# Nanobody mutations at a helical site on a cis-CaaD-like tautomerase domain

A histidine near the end of a helix marked the binding site on the target, a tautomerase cis-CaaD-like domain-containing protein from Gammaproteobacteria. The binder was a 113-residue nanobody, numbered here sequentially along its chain, as is the target. All structures and binding effects were computed rather than measured, and may be mistaken.

Target sequence: MPLYNVSTPGAVEMSKRQPLSKLIMDTHCCLTSAPESLVNVLFNQNIPLKKGIVIHLQANVRKGRTSDINDRLSLEMQNNIAHFFGIDASGVSVSLFEVPASWVMEGGELLPEPGEEASCEWLQKDLKECEDEKKHAALETMT

Starting nanobody: DVQLVESGGGLVQPGGSLRLSCAASESISNVIFMAWYRQGPGEQRELVAVIFSKGAAFYADSVKGRFTISRDNAKNMVYLLMSNLRPEDTAVYYCNRSSSGPWGQGTQVTVSS

Modelled complex:
Amino acid sequence: MPLYNVSTPGAVEMSKRQPLSKLIMDTHCCLTSAPESLVNVLFNQNIPLKKGIVIHLQANVRKGRTSDINDRLSLEMQNNIAHFFGIDASGVSVSLFEVPASWVMEGGELLPEPGEEASCEWLQKDLKECEDEKKHAALETMT
Amino acid sequence: DVQLVESGGGLVQPGGSLRLSCAASESISNVIFMAWYRQGPGEQRELVAVIFSKGAAFYADSVKGRFTISRDNAKNMVYLLMSNLRPEDTAVYYCNRSSSGPWGQGTQVTVSS
């Protein structure tokens, strides 16, 4: 979690799904400082959308961030997705739903609230293992 | 707003190569992605290649293995190296980026014997 649902009237080709998912992940992580490994993107095809809308993003994010952060996230997602597809921003709609962390399980573990990640042992262990792997890979590439 | 200017198009025979350039008026180091698009006659604009700020690159299936996107942050440049060109690659090619900016005039690529 977060979980982003992308809905379109047709299908998004694989060649566009990968970079679009990275765009959504990078936008989210830049604004929230969330770990990249927690961002999930789901594609739903053949979804009727409101007239003038060619893509809808449902952002399911943990409750507890400020409205300023959530408003910026929605706006940045709208703009970045529109530019990715080469369309006007009015053709992209974003809805944001806050979900209490206590209502979400990751691999059978309870999510921490935003800002409580440091006290969450399973998450800190996972992040440390991921970060150690990145550091070792980066060091080997530089030598 | 960042201005983006495309160049390097031209007339080329099938199997030939071209290198397109996209010059940015400001730093592109922190832009989430830079991308090339193309629009053939009577067609909609389609994504050709995208490069993210840390260098990950993705390609449309129709150009994978023949085209290479790259970036030079020091020069504020993005490139598209096109190899083994085919008549169906004939289009106006556009550069764009995340966050904002209007479309440029593009650069014409024509592949014809």
């Amino acid at each position: 979690m977060p979980l982003y649902n992308v809905s379109t009237p047709g299908a998004v080709e694989m060649s566009k799904r990968q970079p679009l998912s990275k765009l959504i992940m990078d936008t989210h992580c830049c604004l929230t400082s969330a770990p990249e490994s927690l961002v999930n993107v789901l594609f739903n095809q053949n979804i009727p959308l409101k007239k003038g809308i060619v893509i809808h993003l449902q952002a399911n994010v943990r409750k507890g961030r400020t409205s300023d952060i959530n408003d910026r996230l929605s706006l940045e997602m709208q703009n970045n997705i529109a530019h990715f597809f080469g369309i006007d921003a009015s053709g992209v709609s974003v809805s944001l739903f806050e979900v209490p962390a206590s209502w979400v399980m990751e691999g059978g573990e309870l999510l921490p609230e935003p800002g409580e990640e440091a006290s969450c042992e399973w998450l800190q262990k996972d992040l440390k293992e991921c970060e150690d792997e990145k550091k070792h890979a980066a060091l080997e590439t530089m030598t | 707003d960042v201005q983006l200017v495309e160049s390097g198009g031209g007339l080329v025979q099938p199997g030939g190569s071209l290198r397109l350039s996209c010059a940015a008026s400001e730093s592109i180091s922190n832009v989430i992605f830079m991308a090339w698009y193309r629009q053939g006659p009577g067609e909609q604009r389609e994504l050709v290649a995208v490069i993210f700020s840390k260098g990950a690159a993705f390609y449309a299936d129709s150009v994978k293995g023949r085209f290479t996107i790259s970036r030079d942050n020091a020069k504020n440049m993005v490139y598209l190296l096109m190899s083994n060109l085919r008549p169906e690659d004939t289009a106006v090619y556009y550069c764009n980026r995340s966050s904002s900016g209007p479309w440029g005039q593009g650069t014409q690529v024509t592949v014809s014997s």

In the starting model, target His83 and Phe84 met binder Phe33 in CDR1 and Tyr37 in the framework. The nanobody's CDR2 lay against a second target helix, bearing Gln18, Pro19, Lys22 and Leu23, while CDR3 reached target Asn80. Each mutant was built on, and compared with, the best design up to that point, called the template.

## 1. A56E/F58Y

In CDR2, binder Ala56 rested against target Lys22, and binder Phe58 covered target Gln18, Pro19 and Lys22. A56E/F58Y left the nanobody a stronger binder in the prediction and became the template.

Glu56 stayed against target Lys22 and added a salt bridge to it, while Tyr58 kept the contacts of the phenylalanine. The backbone of binder Arg97 also gained a hydrogen bond to target His83. The new charge pair was a plausible source of the gain, although neither mutation was tested alone.

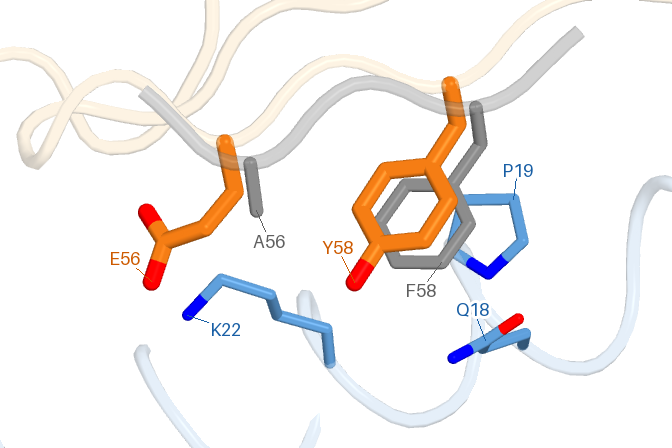
A56E/F58Y beside target Gln18, Pro19 and Lys22, with old side chains in gray, new ones in orange and target residues in blue. The close-ups each come from a single predicted structure, whose polar contacts are dashed; the text goes by what most predictions agree on, which may be fewer bonds.

## 2. F52R/S99A

Binder Phe52 in CDR2 lay on target Pro19, Lys22 and Leu23. In CDR3, Ser99 hydrogen-bonded to target Glu76 and, through a backbone bond, to target Asn80. The computed result for F52R/S99A was much weaker binding.

The mutant could not be placed reliably on the target. Arginine would bring a positive charge to a largely nonpolar patch beside target Lys22, and alanine lacks the serine hydroxyl. Either change could have contributed.

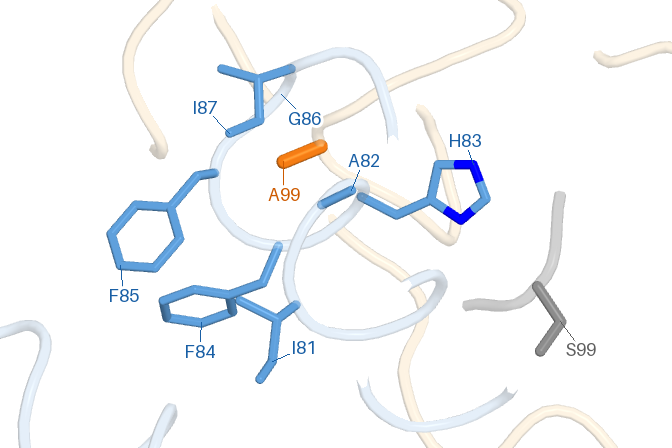
S99A, with the mutant laid onto the template's pose, shown with target residues Ile81 through Ile87.

## 3. I32Y/E56D

Binder Ile32 in CDR1 touched target Asp26 and Thr27, and Glu56 held the salt bridge to target Lys22. With I32Y/E56D, the modelled binder appeared to bind far less tightly.

No dependable binding mode emerged. Tyrosine may have been too bulky for the space isoleucine filled. Aspartate kept the negative charge but, being one carbon shorter, may have reached the lysine less easily.

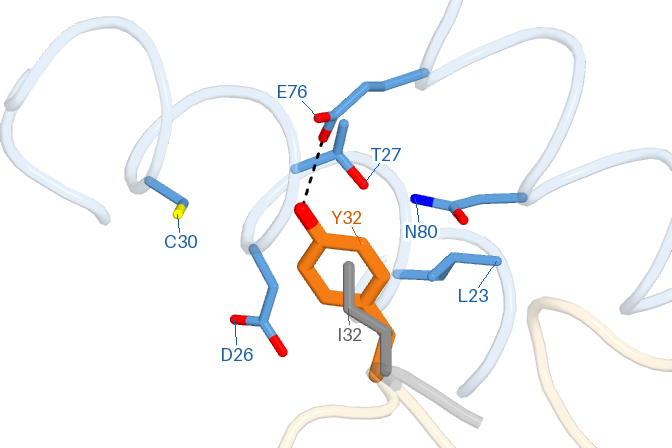
I32Y with target Leu23, Asp26, Thr27, Cys30, Glu76 and Asn80.

## 4. Y58Q/S99A

Binder Tyr58 lay across target Gln18, Pro19 and Lys22, and Ser99 bonded to target Glu76 and Asn80. When Y58Q/S99A was compared with the template, its predicted binding was judged much worse.

Its position on the target was uncertain. Glutamine offers no flat ring to lay against a proline, which could explain the loss. However, S99A was shared with mutant 2 and might have harmed both.

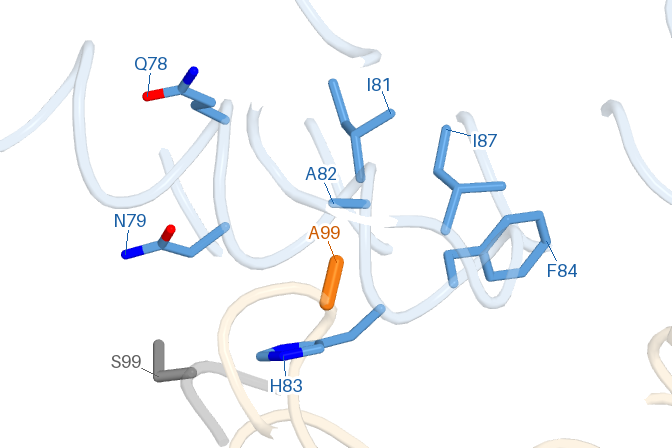
S99A, with the mutant superimposed on the template's pose, shown with target Gln78, Asn79, Ile81, Ala82, His83, Phe84 and Ile87.

## 5. S99R/S100F

These mutations replaced neighbouring CDR3 serines: Ser99, bonded to target Glu76 and Asn80, and Ser100, which made a backbone hydrogen bond to target His83. The prediction for S99R/S100F was that binding went down.

The model did not settle on a convincing complex. Arginine could in principle pair with target Glu76, but two large side chains probably crowded a loop that lay close to the helix.

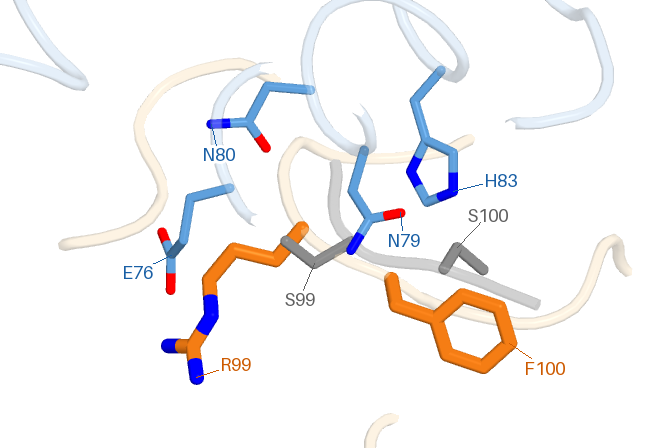
S99R/S100F with target Glu76, Asn79, Asn80 and His83.

## 6. Y58F/Y59F

Two CDR2 tyrosines lost their hydroxyls. Binder Tyr58 had covered target Gln18, Pro19 and Lys22, whereas Tyr59 only grazed target Ser15. Against the template, Y58F/Y59F was predicted to bind about equally well, and it was not carried forward.

Phe58 stayed on target Gln18 and Pro19 but not Lys22, and Phe59 remained peripheral. The backbone bond from binder Arg97 to target His83 disappeared. Neither hydroxyl seemed important, suggesting that the ring did the work at position 58.

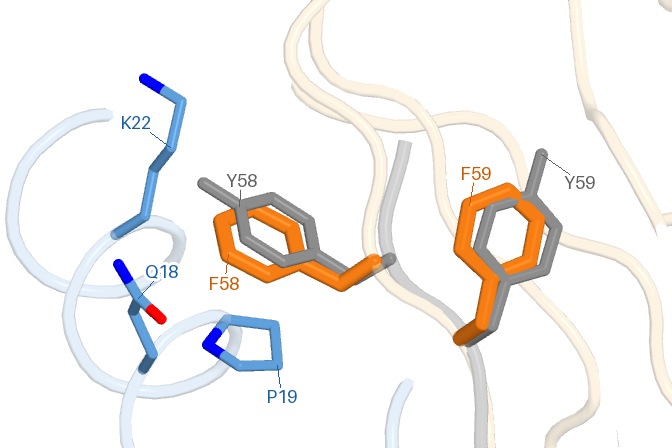
Y58F/Y59F with target Gln18, Pro19 and Lys22.

## 7. S99G

This mutation removed the side chain of binder Ser99, the residue bonded to target Glu76 and Asn80. S99G left the nanobody a far stronger predicted binder and became the template.

Gly99 made backbone hydrogen bonds to both target Asn80 and His83. The bond to target Glu76 was gone, as was the backbone bond from binder Ser100 to target His83. Glycine takes little room and can adopt backbone angles that other residues disfavor, so it probably let CDR3 fit the helix more closely. Because the serine hydroxyl proved dispensable, its absence alone was unlikely to explain mutants 2 and 4.

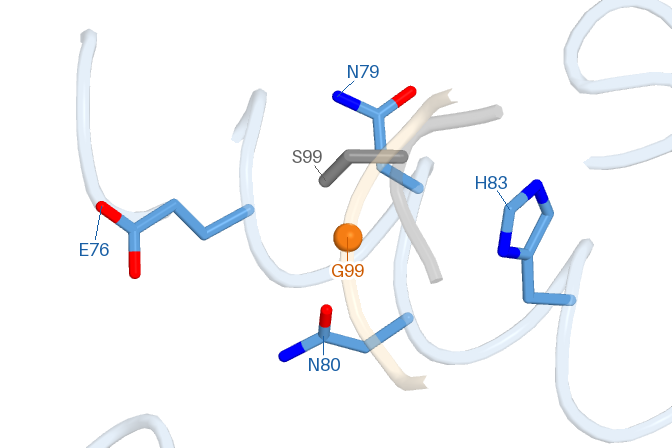
S99G with target Glu76, Asn79, Asn80 and His83.

## 8. Y58E/N96L

In this template, binder Tyr58 rested on target Gln18 and Pro19, and Asn96 in CDR3 made only marginal contact with target His83. The calculation for Y58E/N96L gave much weaker binding.

No trustworthy pose was found. Glutamate put a charge where a ring had covered the target's proline, and leucine removed a polar group that may have supported the base of CDR3. Their effects could not be separated.

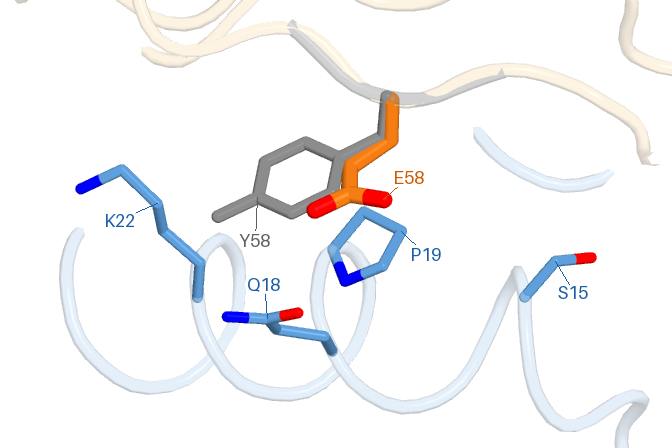
Y58E, with the mutant laid onto the template's pose, shown with target Ser15, Gln18, Pro19 and Lys22.

## 9. F52E

Binder Phe52, seated on target Pro19, Lys22 and Leu23, was changed on its own. With F52E, the binder appeared in the model to bind much less tightly.

The complex was no longer well defined. Target Lys22 offered a possible partner for the acid, but this evidently did not make up for the ring. Together with mutant 2, the result suggested that this position needed a nonpolar surface more than a charge of either sign.

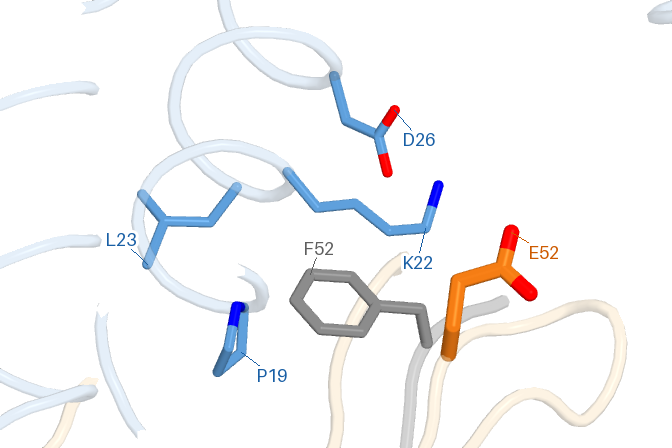
F52E, with the mutant superimposed on the template's pose, shown with target Pro19, Lys22, Leu23 and Asp26.

## 10. Y59W/G99D

Binder Tyr59 just brushed target Ser15, and the Gly99 backbone bonded to target Asn80 and His83. The modelled binding of Y59W/G99D was judged far worse than the template's.

Trp59 was still at the margin, and Asp99 only grazed its former partners. Binder Phe33 lost contact with target Asn80, although Ser98 gained a backbone bond to target His83. Restoring a side chain at position 99 had probably disturbed the loop's fit, but a cost from tryptophan could not be excluded.

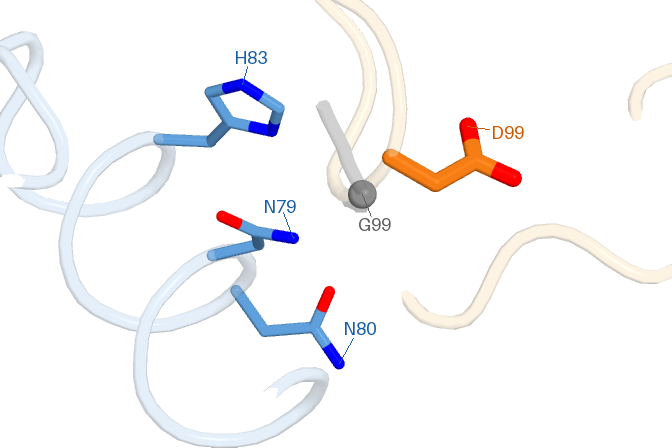
G99D with target Asn79, Asn80 and His83.

## 11. F33I/Y58L

Two aromatic residues became aliphatic. Binder Phe33 had bridged both helices, touching target Leu23, Asn80, His83 and Phe84, and Tyr58 had covered target Gln18 and Pro19. For F33I/Y58L, predicted binding was sharply down.

The mutant's placement was unreliable. Both replacements were hydrophobic, so ring size and shape probably mattered at one or both positions.

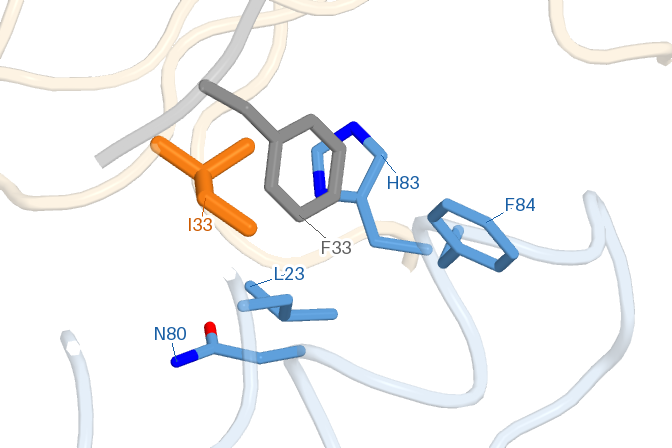
F33I with target Leu23, Asn80, His83 and Phe84.

## 12. G99S/S100G

This pair shifted the glycine one place along CDR3. Binder Gly99 had bonded to target Asn80 and His83, and Ser100 had leaned on target Asn79. Relative to the template, G99S/S100G was expected to bind worse.

Ser99 hydrogen-bonded to target Glu76 and Asn80, and Gly100 made a backbone bond to target His83. However, binder Phe33 lost its contact with target Asn80, and Arg97 lost its backbone bond to target His83. The benefit of glycine seemed specific to position 99.

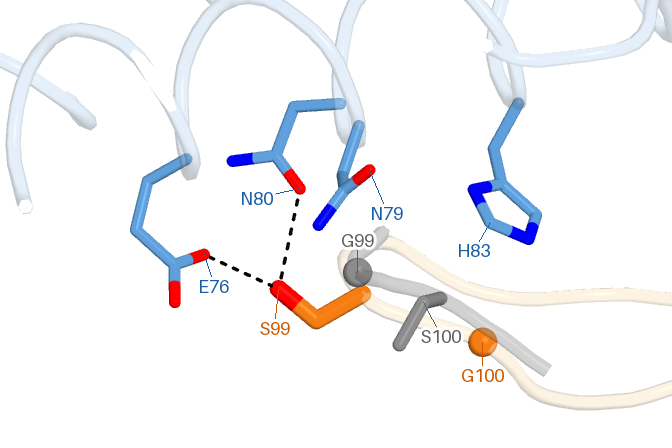
G99S/S100G with target Glu76, Asn79, Asn80 and His83.

## 13. S98T

Binder Ser98 in CDR3, which only skimmed target Asn80 and His83, gained a methyl group. S98T left the nanobody a much weaker binder by prediction.

The model gave no credible arrangement of the complex, and the serine's slight contacts did not explain so large a loss. Threonine's branched side chain may have distorted the loop next to Gly99.

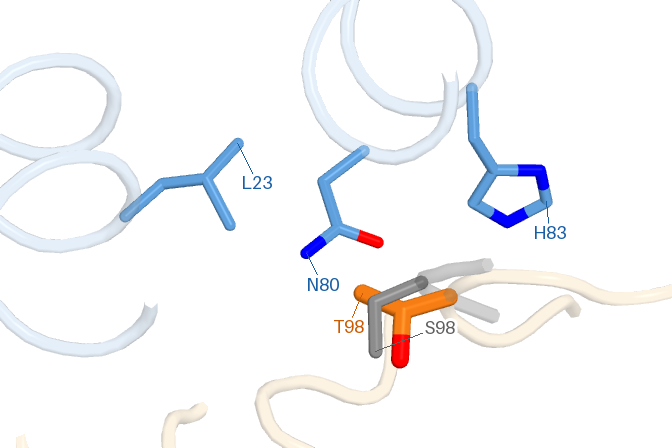
S98T with target Leu23, Asn80 and His83.

## 14. F52N/G101L

Binder Phe52 covered target Pro19, Lys22 and Leu23, and Gly101 in CDR3 made a backbone hydrogen bond to target His83. Much weaker binding was computed for F52N/G101L.

How this mutant would sit on the target was unresolved. Asparagine, like the other polar replacements at position 52, probably covered the patch poorly. Leucine may also have restricted the CDR3 backbone near the histidine.

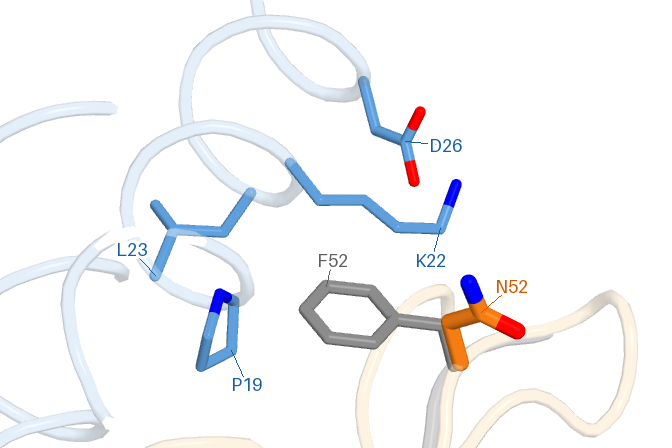
F52N, with the mutant laid onto the template's pose, shown with target Pro19, Lys22, Leu23 and Asp26.

## 15. V31N/Y58F

Binder Val31 in CDR1 had no persistent contact with the target, while Tyr58 lay on target Gln18 and Pro19. With V31N/Y58F, the binder appeared to bind more tightly in the prediction, and this mutant became the template.

Phe58 touched target Lys22 as well as Gln18 and Pro19, whereas Asn31 still made no lasting contact. Y58F had been part of a neutral pair in mutant 6, so the contacts did not clearly account for the gain. Asparagine may have acted indirectly on the shape of CDR1.

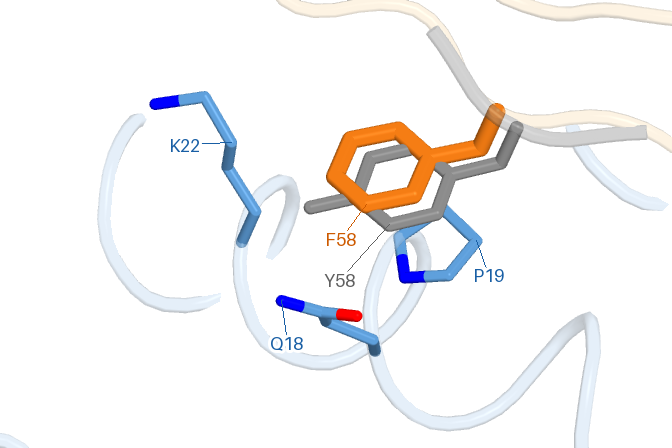
Y58F with target Gln18, Pro19 and Lys22.

## 16. N31V/S100G

Binder Asn31 had no regular partner on the target, and Ser100 only lightly touched target Asn79 and His83. Set against the template, N31V/S100G was judged far worse in predicted binding.

Val31 stayed clear of the target. Gly100 gained a backbone bond to target His83, but binder Arg97, Gly99 and Gly101 all lost theirs. As in mutant 12, glycine at position 100 may have rearranged CDR3, though the return to valine could also have contributed.

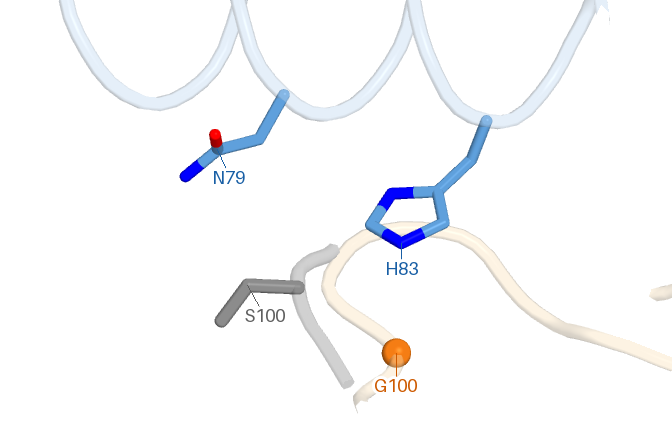
S100G with target Asn79 and His83.

## The best design

Mutant 15 was the best overall. It carried V31N, A56E and S99G, with position 58 back at its original phenylalanine. It was predicted to bind far better than the starting nanobody, and its modelled interface was of moderate confidence.

Final nanobody: DVQLVESGGGLVQPGGSLRLSCAASESISNNIFMAWYRQGPGEQRELVAVIFSKGEAFYADSVKGRFTISRDNAKNMVYLLMSNLRPEDTAVYYCNRSGSGPWGQGTQVTVSS

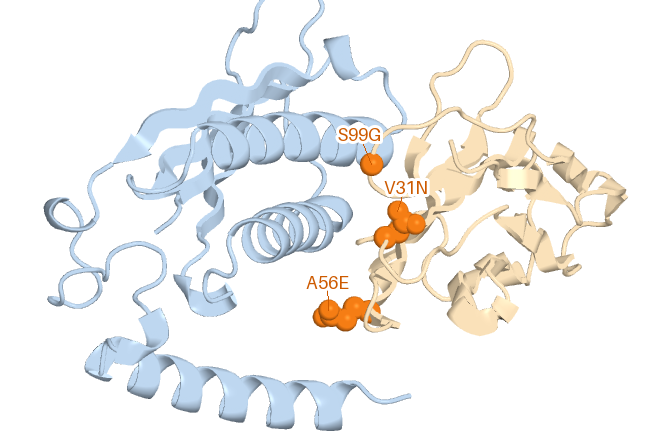
The final complex, with the target in pale blue, the binder in pale orange and side chains that differ from the start as orange spheres.

## What the predictions favored at this site

Around target His83, the predictions favored a CDR3 of small residues that could make backbone hydrogen bonds, here through binder Arg97, Gly99 and Gly101. Glycine at position 99 gave the only gain traced to a single mutation, and serine was best retained at positions 98 and 100. Binder Asn96 and Tyr37 also lay against the histidine, and the unmutated framework residues Tyr37, Leu47 and Trp103 covered target Phe84 and Gly86.

Elsewhere, the models favored aromatic rings: binder Phe33 between the helices, Phe52 on target Pro19, Lys22 and Leu23, and phenylalanine or tyrosine at position 58 over target Gln18 and Pro19. The best design also had glutamate at position 56 to pair with target Lys22, isoleucine at 32 against target Asp26 and Thr27, and asparagine at 31, although these were never tested singly.

The changes to avoid, on these predictions, were polar or charged residues at position 52, loss of the rings at 33 and 58, added bulk at 98 to 101, and glycine at 100. Of these, only F52E and S98T were shown to lower predicted binding on their own.